User: The target is ribulose-phosphate 3-epimerase from Planctomycetota: MAAITVLPSLLSADFSRLAEELERCEAAGARRLHVDVMDGHFVPNLTFGPFIIEAMRRSTKLPLDVHLMISDPVRYARDFRSAGADAITIHVEAVGPRDIATAIDRVRVTGAQVGLAFNPDTDPELWFPHFHTVDLVMFMTVYPGFGGQAFIPQVRPRIRATRSAFPSLAIQVDGGINRDTIPLVVTDGADRLVTGNAFFKDADPAGFLRWAEACKPARSRE

The starting design is an 89-residue minibinder: NRSQRLKAQQVRGVEIAIEYFKQGYKKATDPELKRQHKKFEKRYKRLLKKVKKSGGFDWSLFVEYMKGLNDYSSFMEKFNKKQEKKAKQ

Backbone model:
């Protein structure tokens, strides 16, 4: 089983000192970074697209895990890849079941790793046939948009079912992931933990990261 | 022009945030929550004026936008944690 990985979310970073913030993530031991892209249509928030990825790429060699919360993710996938995205995760709700196989292929041909994201209300089982063709799945444990929302525990059974069906799949969680919820989602089978303020506002970010990555999933004792 | 497209997106983003904070104010019953949503609404209204006056996309105004989102997220996390503790008592 892959090691637990914390992905600091750059939504929580200080953009006035972006290069310094990225250096601090690396020095703390982060091995991947998470970037949220929102278009104001799919979600009620807006962040800017590829130019942010370009700015980050200039300052870090760490893998950039780009989460597209946008209405037409396939249209823009190549732009994000060219800007420096290493993984591109698209929402199944933005595409639909009839088109998802094509969308996965379209993202993969850019050269990026491919992820599928699920809002809290979306049952992943309809989409399981496609999970063999992607590199990761991501469960939103809050509704996407503005930050600071409370963790939605009703997502936990879906994480467990997915890990049971796909023992080796990378399973990422985003939203309300902190010292209280990390043990829960790791027990459920998540192995990629997107953290915002829980990382950036911790008194000891390196210690937080080491603690979180030392959590043991139940299946590692099998 | 890329700078003008990015400025237009910034204007739209600030307008969306203002509306989000207005709705949060209307929905809130907790006095602190109402006060904070009004505070962020006013903050983003001031930012909107700055963005509209700029000649194109301005990184420092983008930094202000993102800092406000971060500040709001931090407040909401603290507020929700406090409410969770009260519910357990």
């Amino acid at each position: 089983m892959a090691a637990i990985t914390v992905l600091p979310s750059l939504l929580s970073a200080d953009f006035s000192r972006l290069a310094e913030e990225l250096e601090r993530c690396e020095a703390a031991g982060a091995r991947r970074l998470h970037v949220d892209v929102m278009d104001g249509h799919f979600v009620p928030n807006l962040t800017f697209g590829p130019f942010i990825i370009e700015a980050m790429r200039r300052s870090t060699k760490l893998p950039l895990d780009v989460h597209l919360m946008i209405s037409d993710p396939v249209r823009y996938a190549r732009d994000f890849r060219s800007a420096g995205a290493d993984a591109i995760t698209i929402h199944v709700e933005a595409v639909g079941p009839r088109d998802i196989a094509t969308a996965i292929d379209r993202v993969r041909v850019t050269g990026a790793q491919v992820g599928l994201a699920f809002n809290p209300d979306t049952d992943p089982e309809l989409w399981f046939p496609h999970f063999h063709t992607v590199d990761l799945v991501m469960f939103m444990t809050v509704y996407p948009g503005f930050g600071g929302q409370a963790f939605i525990p009703q997502v936990r059974p879906r994480i467990r079912a997915t890990r049971s069906a796909f023992p080796s799949l990378a399973i990422q969680v985003d939203g309300g992931i902190n010292r209280d919820t990390i043990p829960l989602v790791v027990t459920d089978g998540a192995d990629r933990l997107v953290t915002g303020n829980a990382f950036f506002k911790d008194a000891d970010p390196a210690g937080f990261l080491r603690w979180a990555e030392a959590c043991k999933p139940a299946r590692s004792r099998e | 022009n890329r700078s003008q497209r990015l400025k237009a997106q910034q204007v739209r983003g600030v307008e969306i945030a203002i509306e989000y904070f207005k709705q949060g104010y209307k929905k809130a019953t907790d006095p602190e929550l109402k006060r904070q949503h009004k505070k962020f609404e006013k903050r983003y209204k001031r930012l909107l004026k700055k963005v509209k006056k700029s000649g194109g996309f301005d990184w420092s105004l983008f930094v202000e936008y993102m800092k406000g989102l971060n500040d709001y997220s931090s407040f909401m996390e603290k507020f929700n944690k406090k409410q969770e503790k009260k519910a357990k008592q």

Where does it sit?

Model: Its first and third helices cover a greasy patch, including the target's F15, F48, F51 and I52, and reach the target loop carrying F146, G147 and G148. All structures and outcomes here are computed, not measured.

User: Do A17->L and F57->H in the binder tend to improve or spoil binding?

Model: They are predicted to spoil it. L17 in helix 1 still touches target F146, and H57 in a loop still touches target F51. However, binder F21 leaves F146, and links to the target's N197 and D180 disappear. Larger leucine may unsettle the fit, or polar histidine may suit its greasy neighbor less.

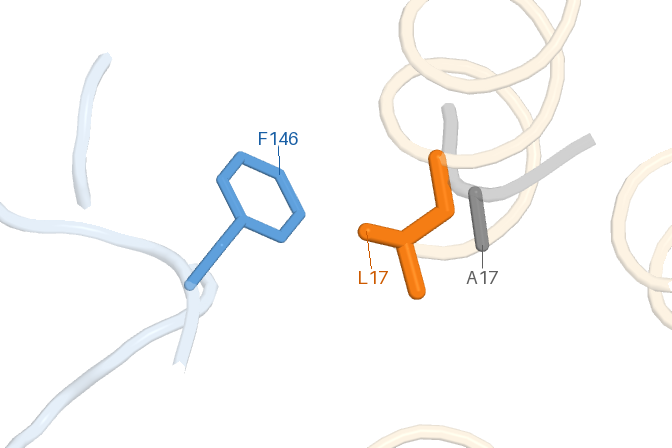
A17->L beside target F146, with the old side chain gray, the new one orange and target residues blue. These views use one predicted model apiece and draw its polar contacts as dashes; the description keeps to bonds found in a majority of the models.

User: How would F62->V with Y65->I change engagement?

Model: Predicted engagement is far weaker, with no reliable placement of the binder. In helix 3, F62 nestles among the target's F15, F48, F51 and I52, while Y65 hydrogen-bonds to target N45 and the L46 backbone. Valine probably underfills that space, and isoleucine has no hydroxyl to offer.

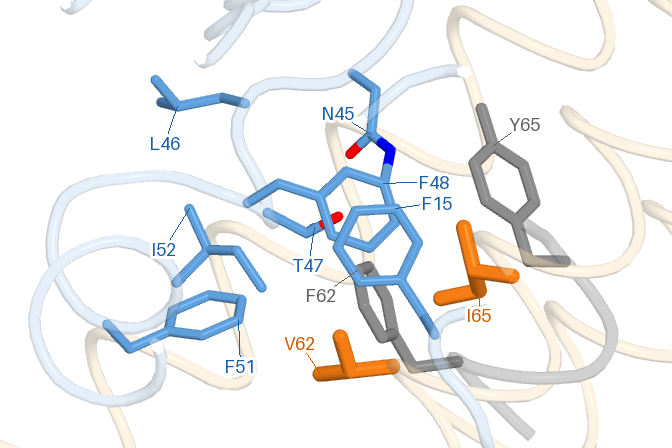
F62->V and Y65->I near target F15, N45, L46, F48, F51 and I52.

User: Might L6->I with F57->V bind more poorly?

Model: Yes, poorer binding is expected. L6 in helix 1 and F57 both rest on target F51, and neither replacement keeps a stable contact. Side chains that branch near the backbone may lack the reach.

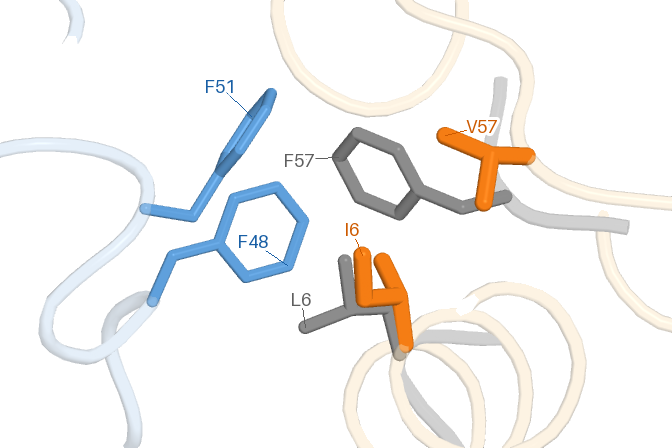
L6->I and F57->V near target F48 and F51.

User: Does F57->I with M76->E improve or worsen binding?

Model: It greatly worsens predicted binding, leaving the binder's position uncertain. The ring against target F51 is gone, and a charge replaces the helix 3 methionine lying on target G148. Either could be responsible.

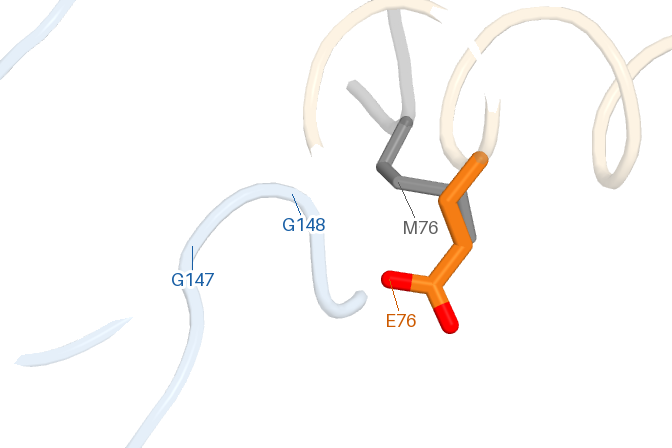
M76->E beside target G147 and G148.

User: Suppose someone swapped in Q10->W and F57->Y. An upgrade?

Model: No, a predicted downgrade. Position 10 in helix 1 has no lasting contact before or after, and Y57 still meets target F51. Binder K81 loses its salt bridge to target D180, but the local contacts don't explain why.

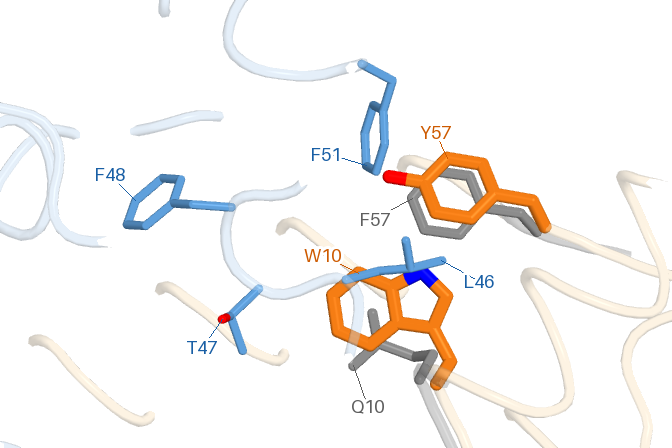
F57->Y and Q10->W near target L46, T47, F48 and F51.

User: Would I16->R with M66->W help or hurt?

Model: It is predicted to hurt. In helix 1, R16 gives up isoleucine's contact with target P44 and adds hydrogen bonds to target G40 and H41. In helix 3, W66 extends beyond target F15 to L10, L11, A13 and T47. Meanwhile binder W59 leaves target I52, so the extra bulk may disturb existing packing.

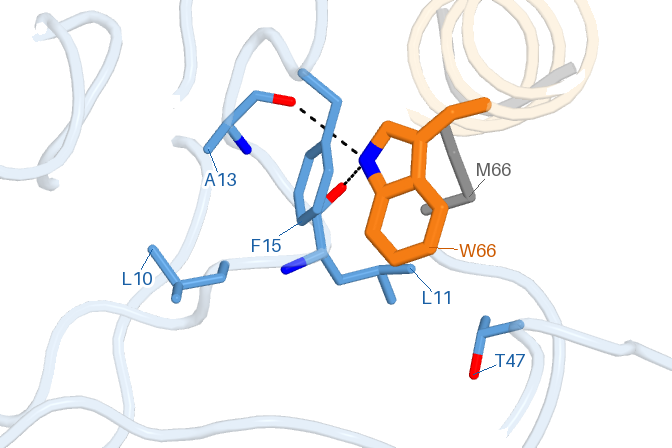
M66->W among target L10, L11, A13, F15 and T47.

User: What would R2->E and E77->S do to engagement?

Model: They weaken it in the prediction, and no dependable pose emerges. R2 in helix 1 forms a salt bridge with target E54, which glutamate would probably repel. In helix 3, serine may be too short to match E77's contact with target G148 and N197.

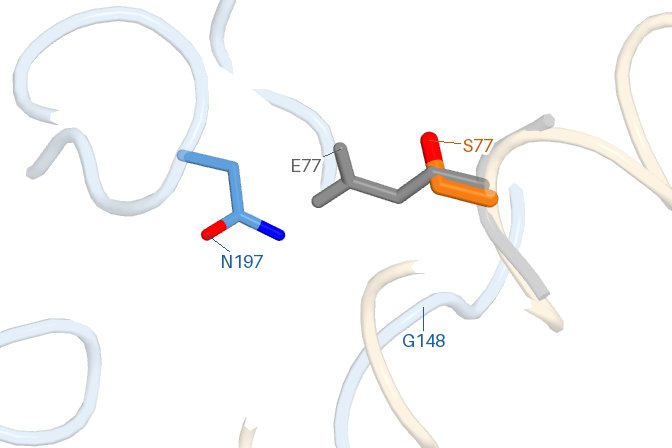
E77->S near target G148 and N197.

User: Should we expect poorer binding from V63->A with S74->D?

Model: No, it is predicted to bind better, and becomes the working design. In helix 3, A63 still touches target F15 and S16, while D74 keeps serine's hydrogen bond to target N197 and adds a salt bridge to K201. Binder W59 gains target L18, A55 and a hydrogen bond to the F15 backbone, though binder E77 stops packing on target G148. Closer seating, charge pairing or both may help.

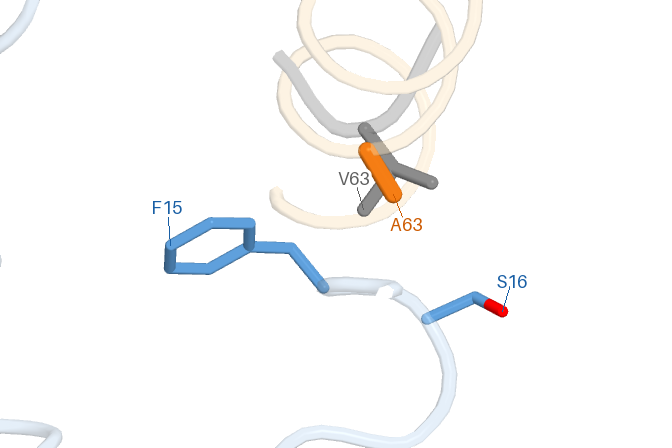
V63->A beside target F15 and S16.

User: Is binding better or worse with R12->K and E77->I?

Model: Worse, by prediction. K12 in helix 1 keeps target H41 and L46 but loses arginine's hydrogen bond to the D39 backbone. I77 touches target G148 and N197 without glutamate's hydrogen bond to N197. Losing these polar links may be the cost.

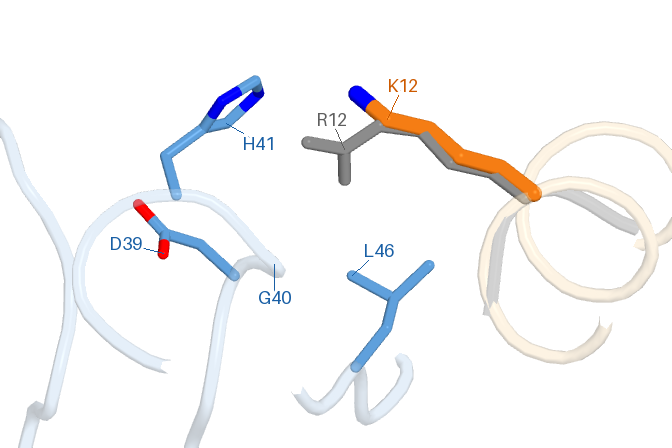
R12->K near target D39, G40, H41 and L46.

User: Would S73->R with E84->N be an upgrade?

Model: No, a large predicted downgrade. In helix 3, R73 reaches target L11 and S12 but drops serine's hydrogen bond to the G148 backbone. Binder N70 loses its bond to target S12, suggesting crowding. Farther along, E84 only grazes target A150, and N84 has no stable partner.

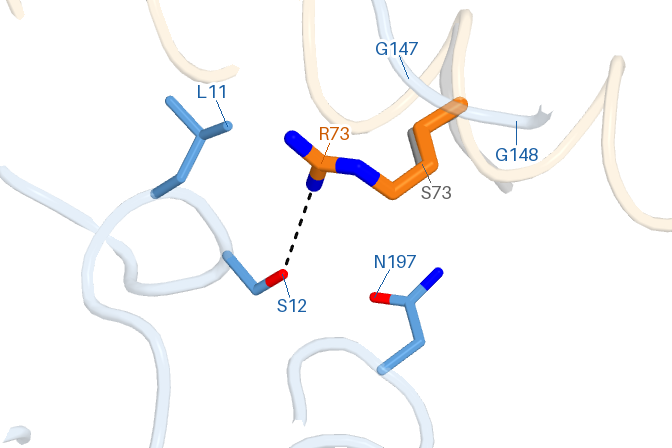
S73->R near target L11, S12, G147, G148 and N197.

User: Do I16->L and F57->Q tend to improve or spoil binding?

Model: They are expected to spoil it badly. Position 16 shifts from target L46, its partner in the working design, to G40. Q57 leaves target F51, plausibly because a polar amide substitutes poorly for a ring, and binder N70 again loses its bond to target S12.

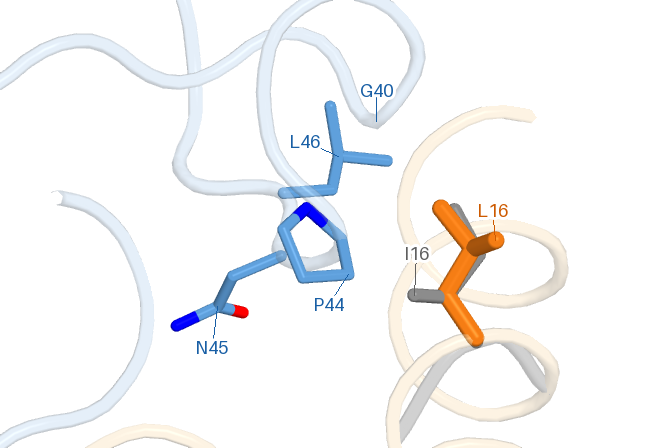
I16->L near target G40, P44, N45 and L46.

User: How would Q9->M with L69->Q affect engagement?

Model: Predicted engagement strengthens, making this the working design. In helix 1, Q9 only brushes target L46, whereas M9 lies against F48. In helix 3, Q69 keeps leucine's contact with target F146 and adds a hydrogen bond to N45. Binder R2 stops touching target F51, but both new side chains seem well matched, one greasy and one polar.

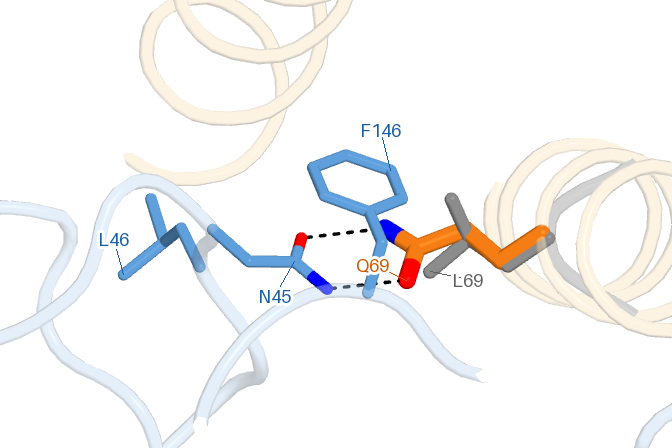
L69->Q near target N45, L46 and F146.

User: Might Y20->F with A63->M bind more poorly?

Model: Yes, much poorer binding is expected, with no trustworthy pose. Y20 in helix 1, which leans on target F146, loses its hydroxyl. Methionine may overfill alanine's place against target F15 and S16.

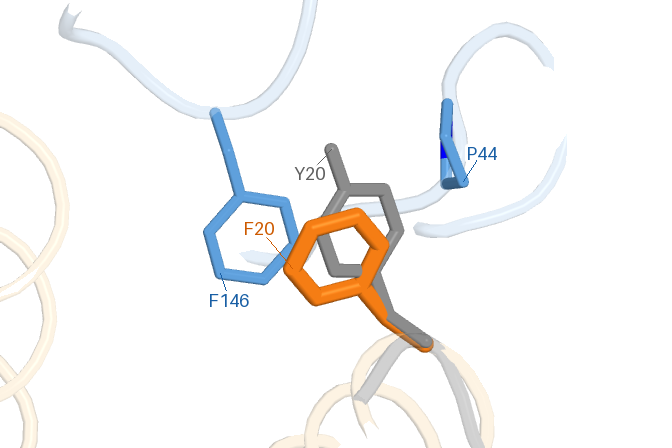
Y20->F near target P44 and F146, with the variant overlaid on the earlier design's pose.

User: Do E41->I and S73->A improve or worsen binding?

Model: Neither; the prediction looks neutral, and the working design stays. Binder position 41 in helix 2 has no consistent target contact either way. A73 still touches target G147 without the bond to G148, and binder W59 leaves target I52. Small size may matter more at 73 than the hydroxyl.

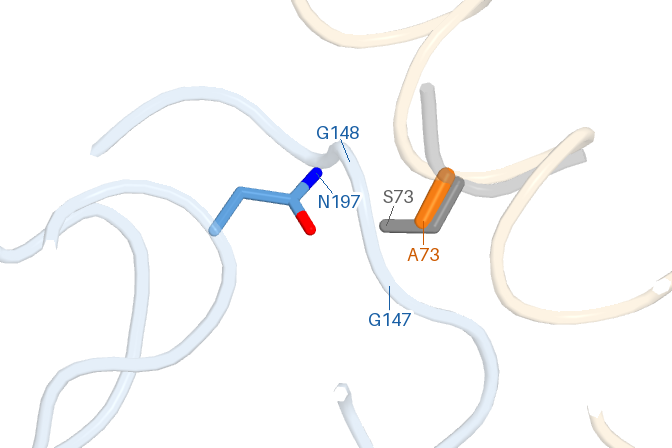
S73->A beside target G147, G148 and N197.

User: Suppose Q69->H and S73->H went in. An upgrade?

Model: No, a steep predicted downgrade. H69 preserves contact with target N45 and F146, and H73 keeps target G147 and G148 while bonding to N197. But binder E77 loses its own bond to N197, and binder W59 leaves target I52. The ring at 73 may displace its neighbor.

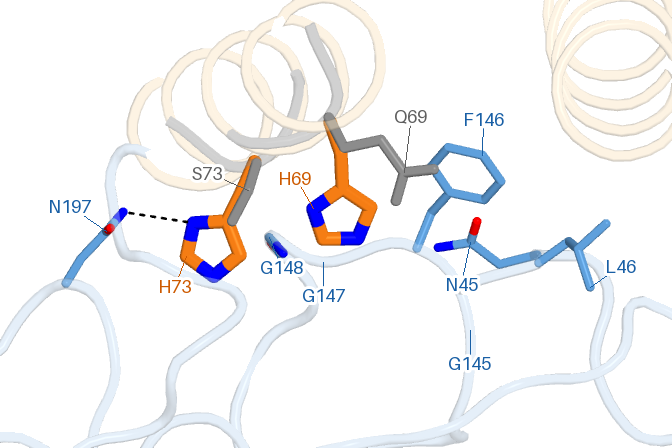
S73->H and Q69->H near target N45, F146, G147, G148 and N197.

User: Would Y20->F with E77->H help or hurt?

Model: It is predicted to hurt greatly. F20 still meets target F146, but H77 merely rests on target G148, losing the hydrogen bonds to its backbone and to N197. Binder F21 and M76 also leave that target loop, suggesting a looser hold there.

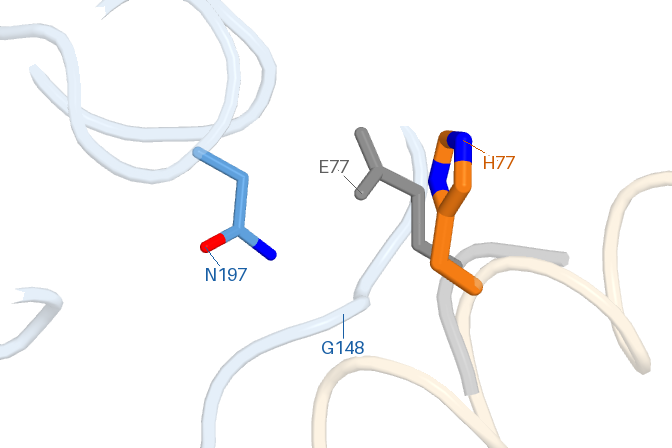
E77->H near target G148 and N197.

User: Which design is best overall?

Model: The one carrying Q9->M, V63->A, L69->Q and S74->D. It is predicted to bind far better than the start, with a confidently modelled interface: NRSQRLKAMQVRGVEIAIEYFKQGYKKATDPELKRQHKKFEKRYKRLLKKVKKSGGFDWSLFAEYMKGQNDYSDFMEKFNKKQEKKAKQ

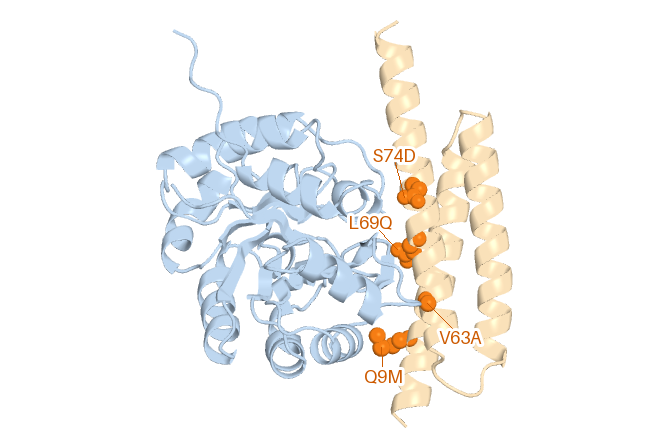
The final complex, with the target pale blue, the binder pale orange and side chains that differ from the start as orange spheres.

User: What does this target want from a binder?

Model: Every step pairs changes, so individual preferences are inferences. The predictions favor covering the target's F15, F48, F51 and I52 patch with aromatic F57, W59 and F62, supported by greasy L6, M9 and M66 and a small residue at 63. Around target F146, they favor keeping the binder's Y20, F21 and Y72, with I16 nearby on target L46.

They also favor polar partners: Y65 and Q69 for target N45, E77 for target N197, and R2 and K81 for target E54 and D180. Aspartate at 74 comes with an improvement, though its bridge to target K201 is absent from the final model.

Position 73 appears to need a small side chain, serine or alanine, against the target's glycines. The predictions argue against bulk at 63, 66 or 73, and against replacing F57, Y20 or E77. Added contacts seem not to pay when they disturb those already in place.